Side-chain swaps in a minibinder for an XRE family transcriptional regulator

The starting design is a helical minibinder of 91 residues, with no confidently modelled pose on its target, an XRE family transcriptional regulator from Enterobacterales. All structures and changes in binding described here come from computation, and none has been checked by experiment.

Target sequence: MEVFDFKKFWNGLTIKQREAFSQRTGYSQLYLSHQLRYAKRKPSLSKLNKLYDICIEFGADTTREQLINFFIR

Starting design: MSERIKRMLSALRKFLKENADKIKKKHGMSADEVFNTIKEDVENEIEKVSSPQEKLEAARETIKLYLKSLKEKMGEGADELFKEVEEIVNE

Modelled complex:
């Protein structure tokens, strides 16, 4: 099962990119860095679709399914 | 890690502990969870640069980003609440 490493992707963003990512997703920096980076919360399907689109805009090499799999397991 | 960065983190930790109930209510996180998240990111960002001055600025910018994030949803009066810790960080 292929899984996108959102933690590695997030850690690789610059500070300015993280601020822009937070603004685009609507998630706060704290929520992204504490809850989502460690997969402690699973976003809703609509939020995951938006998260996926924005990950692609920020250069992630992933599919929607691979991103969802990061949060399921 | 330089003494200046340690001073900023100490001030941040004190601020988070003093406001733990508000932070839990508004952000859903304990003061310890917030501090550890920020400290980890400070450590990660300072490792990306080599000079002491660059490390100091990386730490400052990282902490400033999180203070901005914490201030969201804190309501009216947030600027006054955060004033002292922001002054220490921005020194």
């Amino acid at each position: 099962m292929e899984v996108f490493d959102f933690k590695k992707f997030w850690n690789g963003l610059t500070i300015k990119q993280r601020e822009a990512f937070s603004q685009r997703t609507g998630y706060s920096q704290l929520y992204l860095s504490h809850q989502l980076r460690y997969a402690k919360r699973k976003p809703s399907l609509s939020k995951l679709n938006k998260l996926y689109d924005i990950c692609i805009e920020f250069g992630a090499d992933t599919t929607r399914e691979q991103l969802i799999n990061f949060f399921i397991r | 890690m330089s003494e200046r960065i340690k001073r900023m983190l100490s001030a941040l930790r004190k601020f988070l502990k003093e406001n733990a109930d508000k932070i839990k209510k508004k952000h859903g996180m304990s003061a310890d969870e917030v501090f550890n998240t920020i400290k980890e990111d400070v450590e990660n960002e300072i490792e990306k640069v080599s000079s002491p001055q660059e490390k100091l600025e990386a730490a400052r910018e990282t902490i400033k980003l999180y203070l901005k994030s914490l201030k969201e949803k804190m309501g009216e009066g947030a600027d006054e609440l955060f004033k002292e810790v922001e002054e220490i960080v921005n020194e």

Each variant is made from the working design, the best found up to that point, and is compared with it.

1. L65Q and S69A alter the binder's third helix, where Leu65 and Ser69 have no reliable contacts. The pair makes no difference to predicted binding. The variant also lacks a dependable pose, so it says little about either position, and the starting design stays.

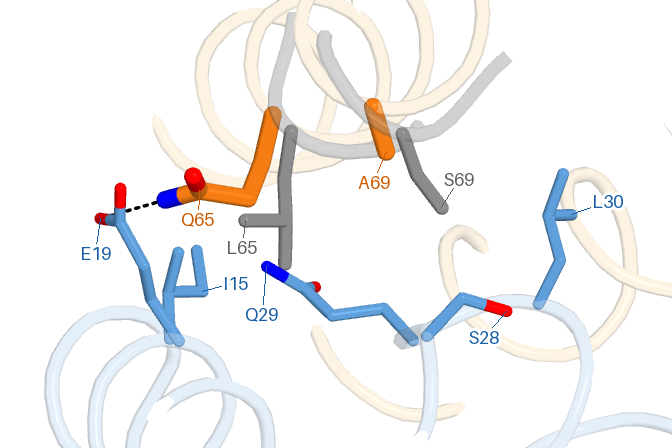
L65Q and S69A near target Ile15, Glu19, Ser28, Gln29 and Leu30, with old side chains gray, new ones orange and target residues blue. Each close-up shows one of several predicted models, with close polar atoms joined by dashes; a bond that most other predictions lack is treated as absent in the text.

2. Y66M replaces a tyrosine on the same helix, again with no known partner. Set against the working design, its predicted binding is superior. Met66 packs against target Leu30, and a slim, flexible side chain probably fits here more easily than an aromatic ring. The swap is kept.

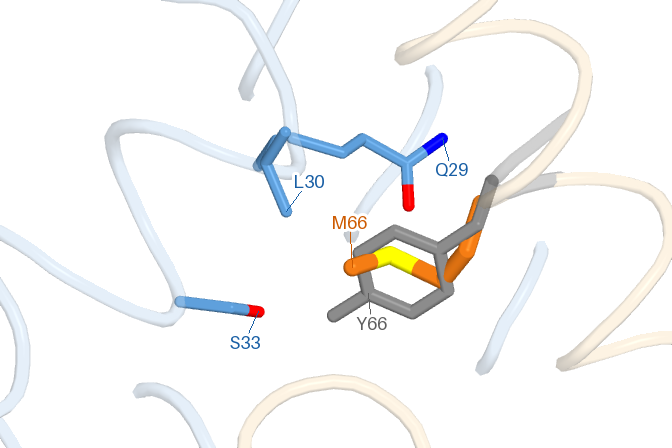
Y66M with target Gln29, Leu30 and Ser33.

3. E45N changes a glutamate on the binder's second helix that rests on target Ile15 and forms a salt bridge with target Arg18. The model suggests that this variant binds better. Asn45 still touches Ile15, while Arg18 now pairs with binder Asp41 and hydrogen-bonds to binder Asn44, which loses its bond to target Asn11. A shorter, neutral residue seems to free the arginine for these neighbours. The swap is carried forward.

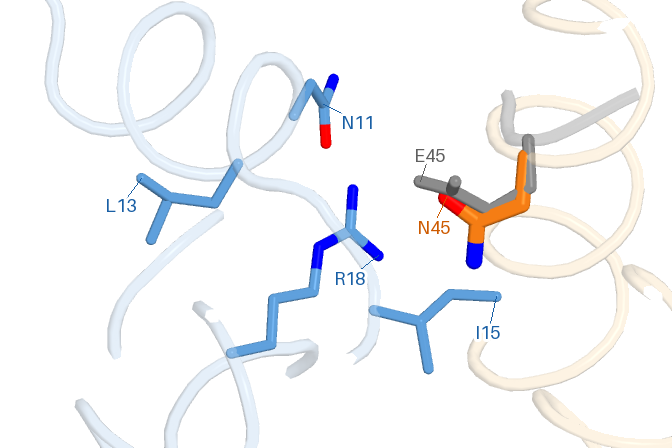
E45N with target Asn11, Leu13, Ile15 and Arg18.

4. E33R reverses the charge of a second-helix residue lying against target His34. The variant loses on predicted affinity and is dropped. Arg33 still meets His34 but sits near target Lys40, and binder Glu40 loses contact with target Lys7, Arg37 and Tyr38. Repulsion probably unsettles this stretch of helix, despite a new contact between binder Leu65 and target Gln29.

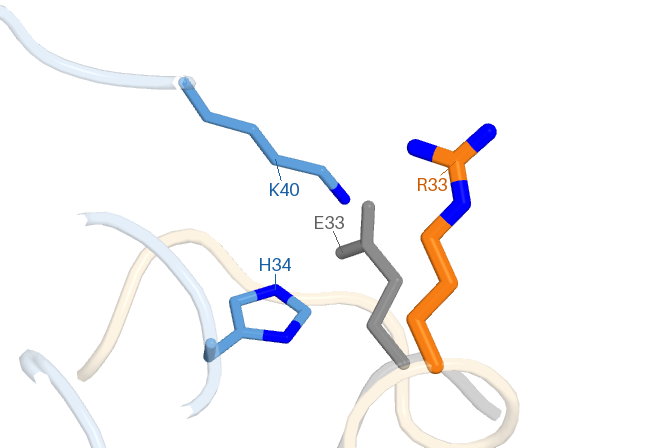
E33R with target His34 and Lys40.

5. E40R replaces binder Glu40, which forms a salt bridge with target Lys7, leans on target Arg37 and Tyr38, and hydrogen-bonds to that tyrosine. The computed consequence is a loss of binding. Arg40 only grazes Arg37 and Tyr38, suggesting that a positive charge is poorly suited to this basic patch. Glu40 stays.

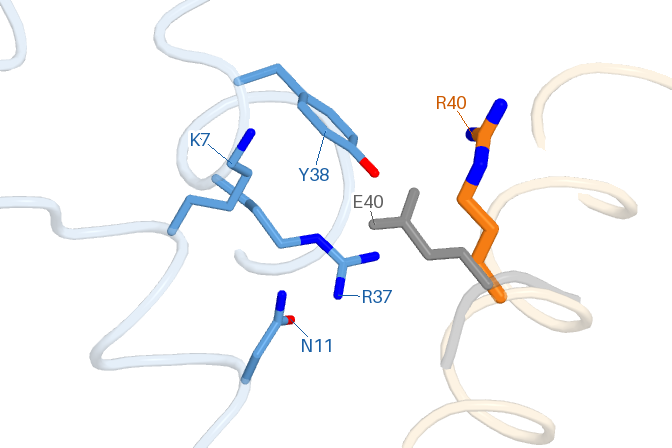
E40R with target Lys7, Asn11, Arg37 and Tyr38.

6. E33D accompanies E40R, shortening the acid beside target His34 while replacing the one that engages target Lys7, Arg37 and Tyr38. Predicted binding is inferior to that of the working design. Asp33 keeps the histidine contact and binder Leu65 reaches target Glu19. Arg40 bonds to Tyr38 but lies near the like-charged Arg37. Since E40R is unfavorable alone, it is the likelier cause. Neither swap is kept.

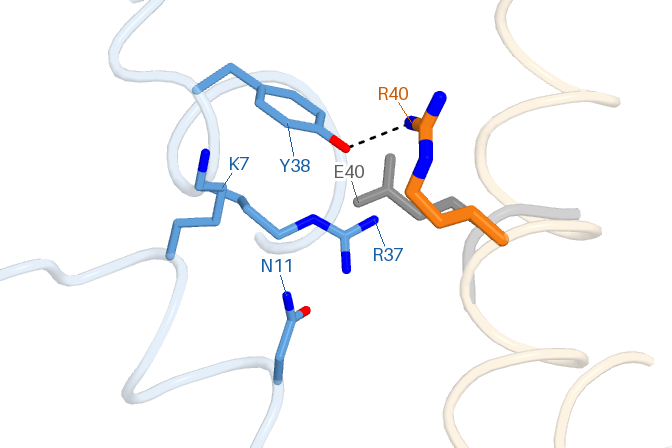
E40R with target Lys7, Asn11, Arg37 and Tyr38.

7. N45K puts a lysine in place of the binder asparagine that rests on target Ile15. This variant is expected to bind worse. Lys45 reaches the backbone of target Asn11 and Leu13, but brings positive charge against target Arg18. Binder Asn44 loses Arg18, and binder Lys48 loses the Leu13 backbone. The new lysine appears to displace useful neighbours, so Asn45 remains.

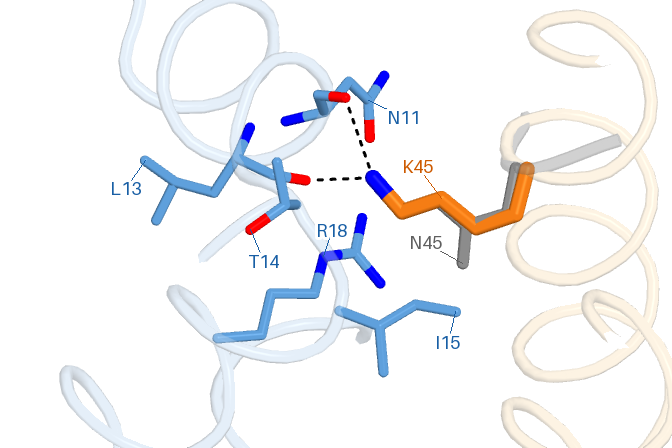
N45K with target Asn11, Leu13, Thr14, Ile15 and Arg18.

8. M66Q exchanges the methionine lying on target Gln29 and Leu30 for a polar residue of similar length. The variant ties on predicted affinity. Gln66 touches Gln29 and hydrogen-bonds to target Ser33 and the Leu30 backbone, while the backbone of binder Thr37 bonds to target Arg37. Polar contacts apparently compensate for lost hydrophobic packing. Met66 is retained.

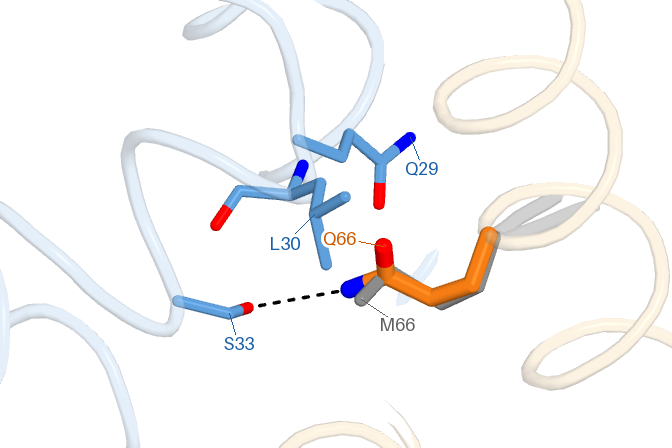
M66Q with target Gln29, Leu30 and Ser33.

9. L70T and V85L change a third-helix leucine that just brushes target Leu30 and a fourth-helix valine with no lasting target contact. The computed result is a large gain in binding. Thr70 only skims target Ser28 and Leu30, and Leu85 makes no stable contact. Elsewhere, binder Val34 and Thr37 close onto Leu30. Binder Glu40 gives up its salt bridge to target Lys7 and its packing on Tyr38, and binder Ser69 loses a bond to the Leu30 backbone. The helices may settle better around Leu30, though the effects of the two swaps cannot be separated. Both are kept.

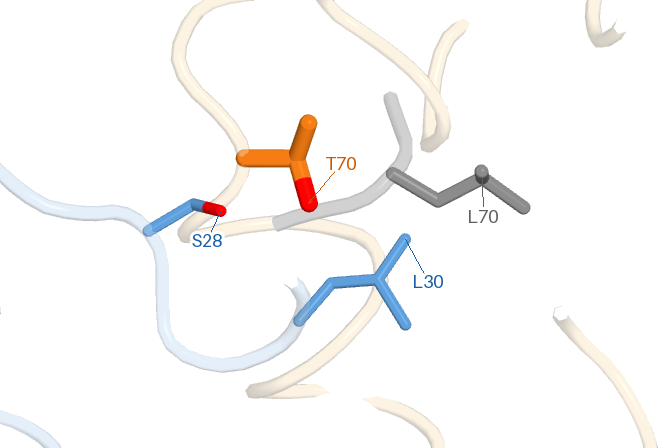
L70T with target Ser28 and Leu30, the old binder laid onto the new pose.

10. K48E replaces a second-helix lysine that hydrogen-bonds to the backbone of target Asn11 and Leu13 while lying near the like-charged Arg18. Its predicted binding is far inferior. Glu48 hardly reaches target Leu13, Thr14 and Ile15, and Arg18 abandons binder Asp41 and Asn44 for Asn45. Lysine can donate hydrogen bonds to backbone carbonyls and glutamate cannot, which probably matters more than relieving the repulsion. Lys48 stays.

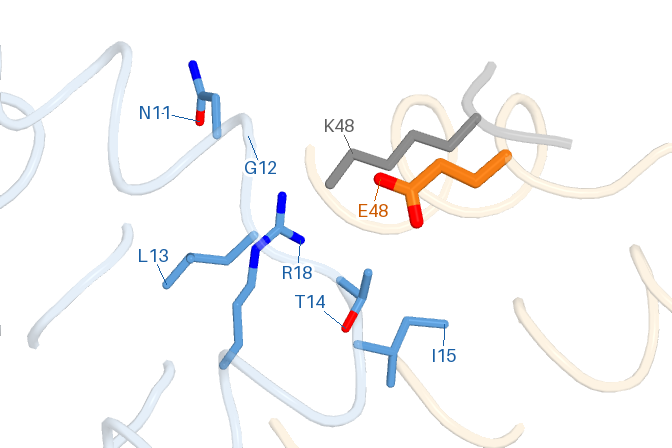
K48E with target Asn11, Gly12, Leu13, Thr14, Ile15 and Arg18.

11. M29T shortens a binder loop residue that covers target Leu30 and His34. The model has this variant binding much worse. Thr29 touches and hydrogen-bonds to His34, but Leu30 loses its packing with binder positions 29, 34 and 37. New bonds from binder Ser69 to target Ser28 and the Leu30 backbone evidently do not compensate. Methionine likely holds the hydrophobic cluster together, and it is retained.

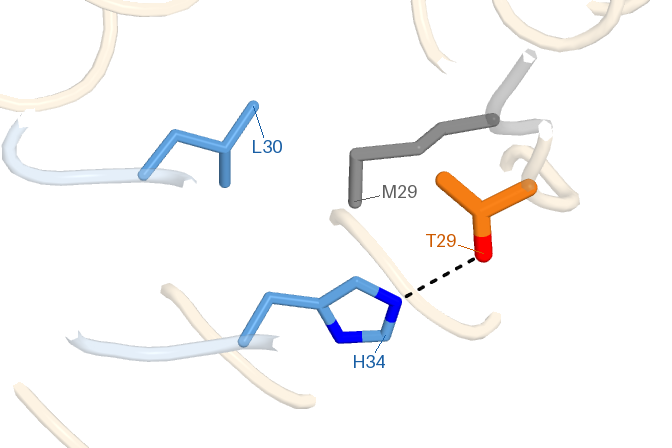
M29T with target Leu30 and His34.

12. E61S and T62K alter the third helix, where Glu61 rests on target Ile15 and Thr62 touches it lightly. The variant loses heavily on predicted affinity and is discarded. No reliable pose remains, so contacts cannot explain the loss or assign it to either swap.

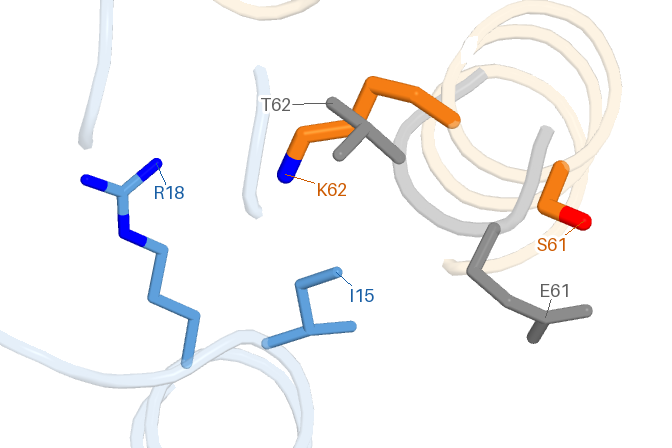
E61S and T62K with target Ile15 and Arg18.

13. D41E lengthens the binder aspartate that bridges target Arg18 and Arg37 and hydrogen-bonds to target Ser33. With it comes K71M, at a third-helix position glancing off target Gly26. The predicted effect is a large loss, and neither swap is kept. The pose becomes uncertain. Glutamate may be too long for the site despite its charge, but K71M could also be responsible.

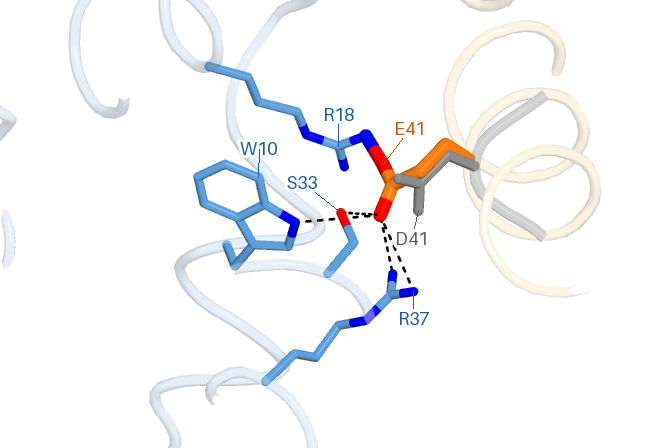
D41E with target Trp10, Arg18, Ser33 and Arg37.

14. E33D and D41H change the acid beside target His34 and the one held by target Arg18, Arg37 and Ser33. Computed binding is far inferior to the working design's. Asp33 keeps its contact. His41 bonds to target Trp10 and Ser33 and lies against Arg18, but forms neither salt bridge. Binder Thr37 comes away from Ser33 and His34, and Arg18 switches from binder Asn44 to Asn45. The missing charge at 41 is a plausible cause, though not an isolated one. Both swaps are dropped.

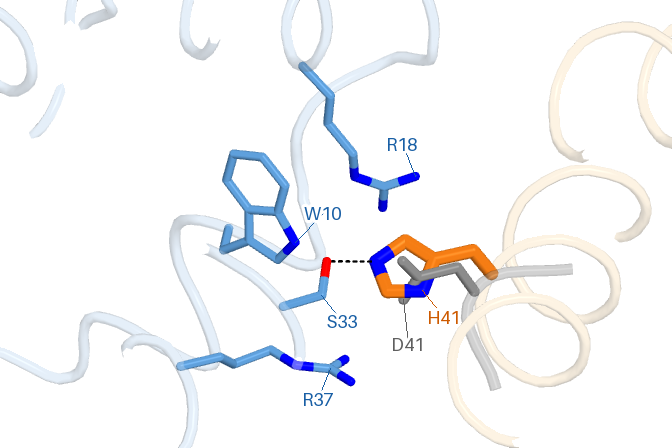
D41H with target Trp10, Arg18, Ser33 and Arg37.

15. D41Q alone replaces that aspartate, the partner of target Arg18, Arg37 and Ser33, with a longer, neutral amide. It is predicted to bind much worse. Gln41 trades all three partners for a hydrogen bond to target Asn11, while binder Asn45 picks up Arg18. Together, the variants at 41 suggest that a short, negative side chain best fits between the arginines. Asp41 stays.

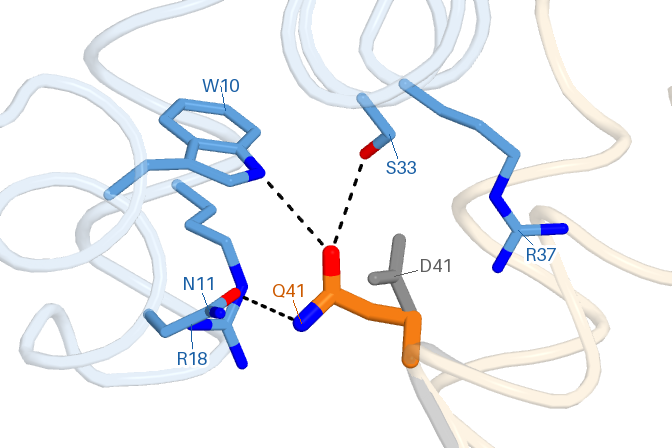
D41Q with target Trp10, Asn11, Arg18, Ser33 and Arg37.

16. K22E and E86D fall on the binder's first and fourth helices, where neither old residue holds a contact with the target. The variant wins on predicted affinity. The new residues make no lasting contact either, so the interface offers no direct explanation. A more negative binder may suit the basic target surface. Both swaps are carried forward.

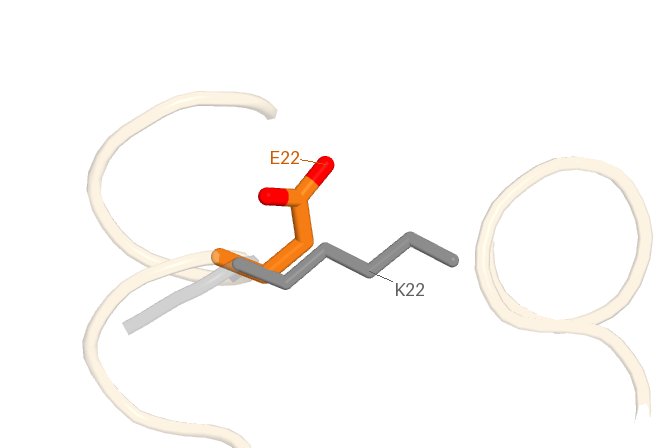
K22E, with no target residue near enough to draw.

17. E33N and K68L neutralize the glutamate beside target His34 and a third-helix lysine that forms a salt bridge with target Glu19. The model registers no difference in binding. Asn33 keeps His34, while Leu68 has no stable partner. Binder Ser69 gains bonds to target Ser22 and the Gln29 backbone, and binder Asp41 packs against target Arg18. Binder His27 leaves target Leu30, and binder Asn44 leaves Arg18. Gains and losses seem to cancel, and the working design is unchanged.

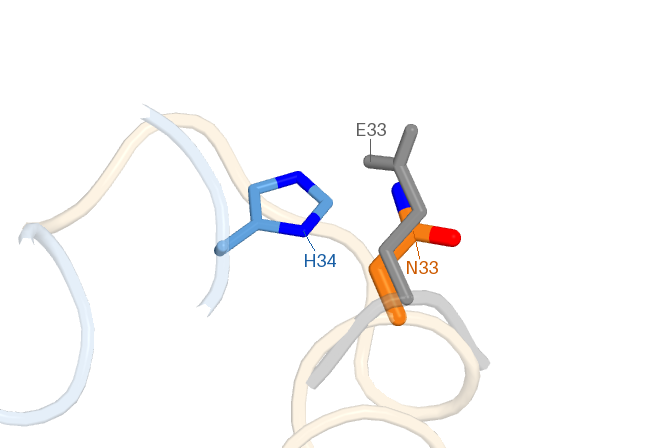
E33N with target His34.

The best design overall is variant 16, which carries K22E, E45N, Y66M, L70T, V85L and E86D. It has a confidently modelled interface and is predicted to bind far better than the start.

Final design: MSERIKRMLSALRKFLKENADEIKKKHGMSADEVFNTIKEDVENNIEKVSSPQEKLEAARETIKLMLKSTKEKMGEGADELFKELDEIVNE

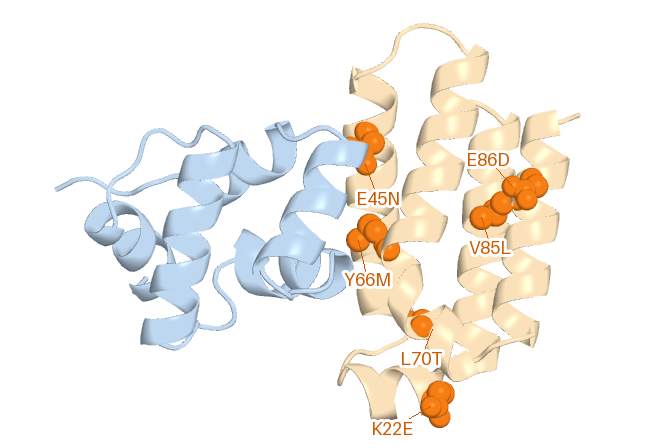
The whole final complex, with the target pale blue, the binder pale orange and side chains that differ from the start as orange spheres.

The predictions favor a binder that encloses target Leu30 and supplies acids to the neighbouring arginines. Binder His27, Met29, Val34, Thr37 and Met66 surround the leucine. Position 29 appears to need a long hydrophobic side chain, while 66 accepts a flexible one, either methionine or glutamine.

Along the second helix, the models favor the short acid Asp41 between target Arg18 and Arg37, and Glu40 beside target Arg37 and Tyr38. They also favor a small, neutral Asn45 on target Ile15, leaving Arg18 to binder Asp41 and Asn44, and a hydrogen-bond donor, Lys48, at the backbone of target Asn11 and Leu13. The charge of binder Glu33 and the salt bridge from binder Lys68 to target Glu19 look less essential, although they are removed only together.

The changes predicted to weaken binding, and so best avoided, are positive charge at binder positions 33, 40 or 45, an acid at 48, shortening Met29 to threonine, replacing Asp41, and combining E61S with T62K beside target Ile15.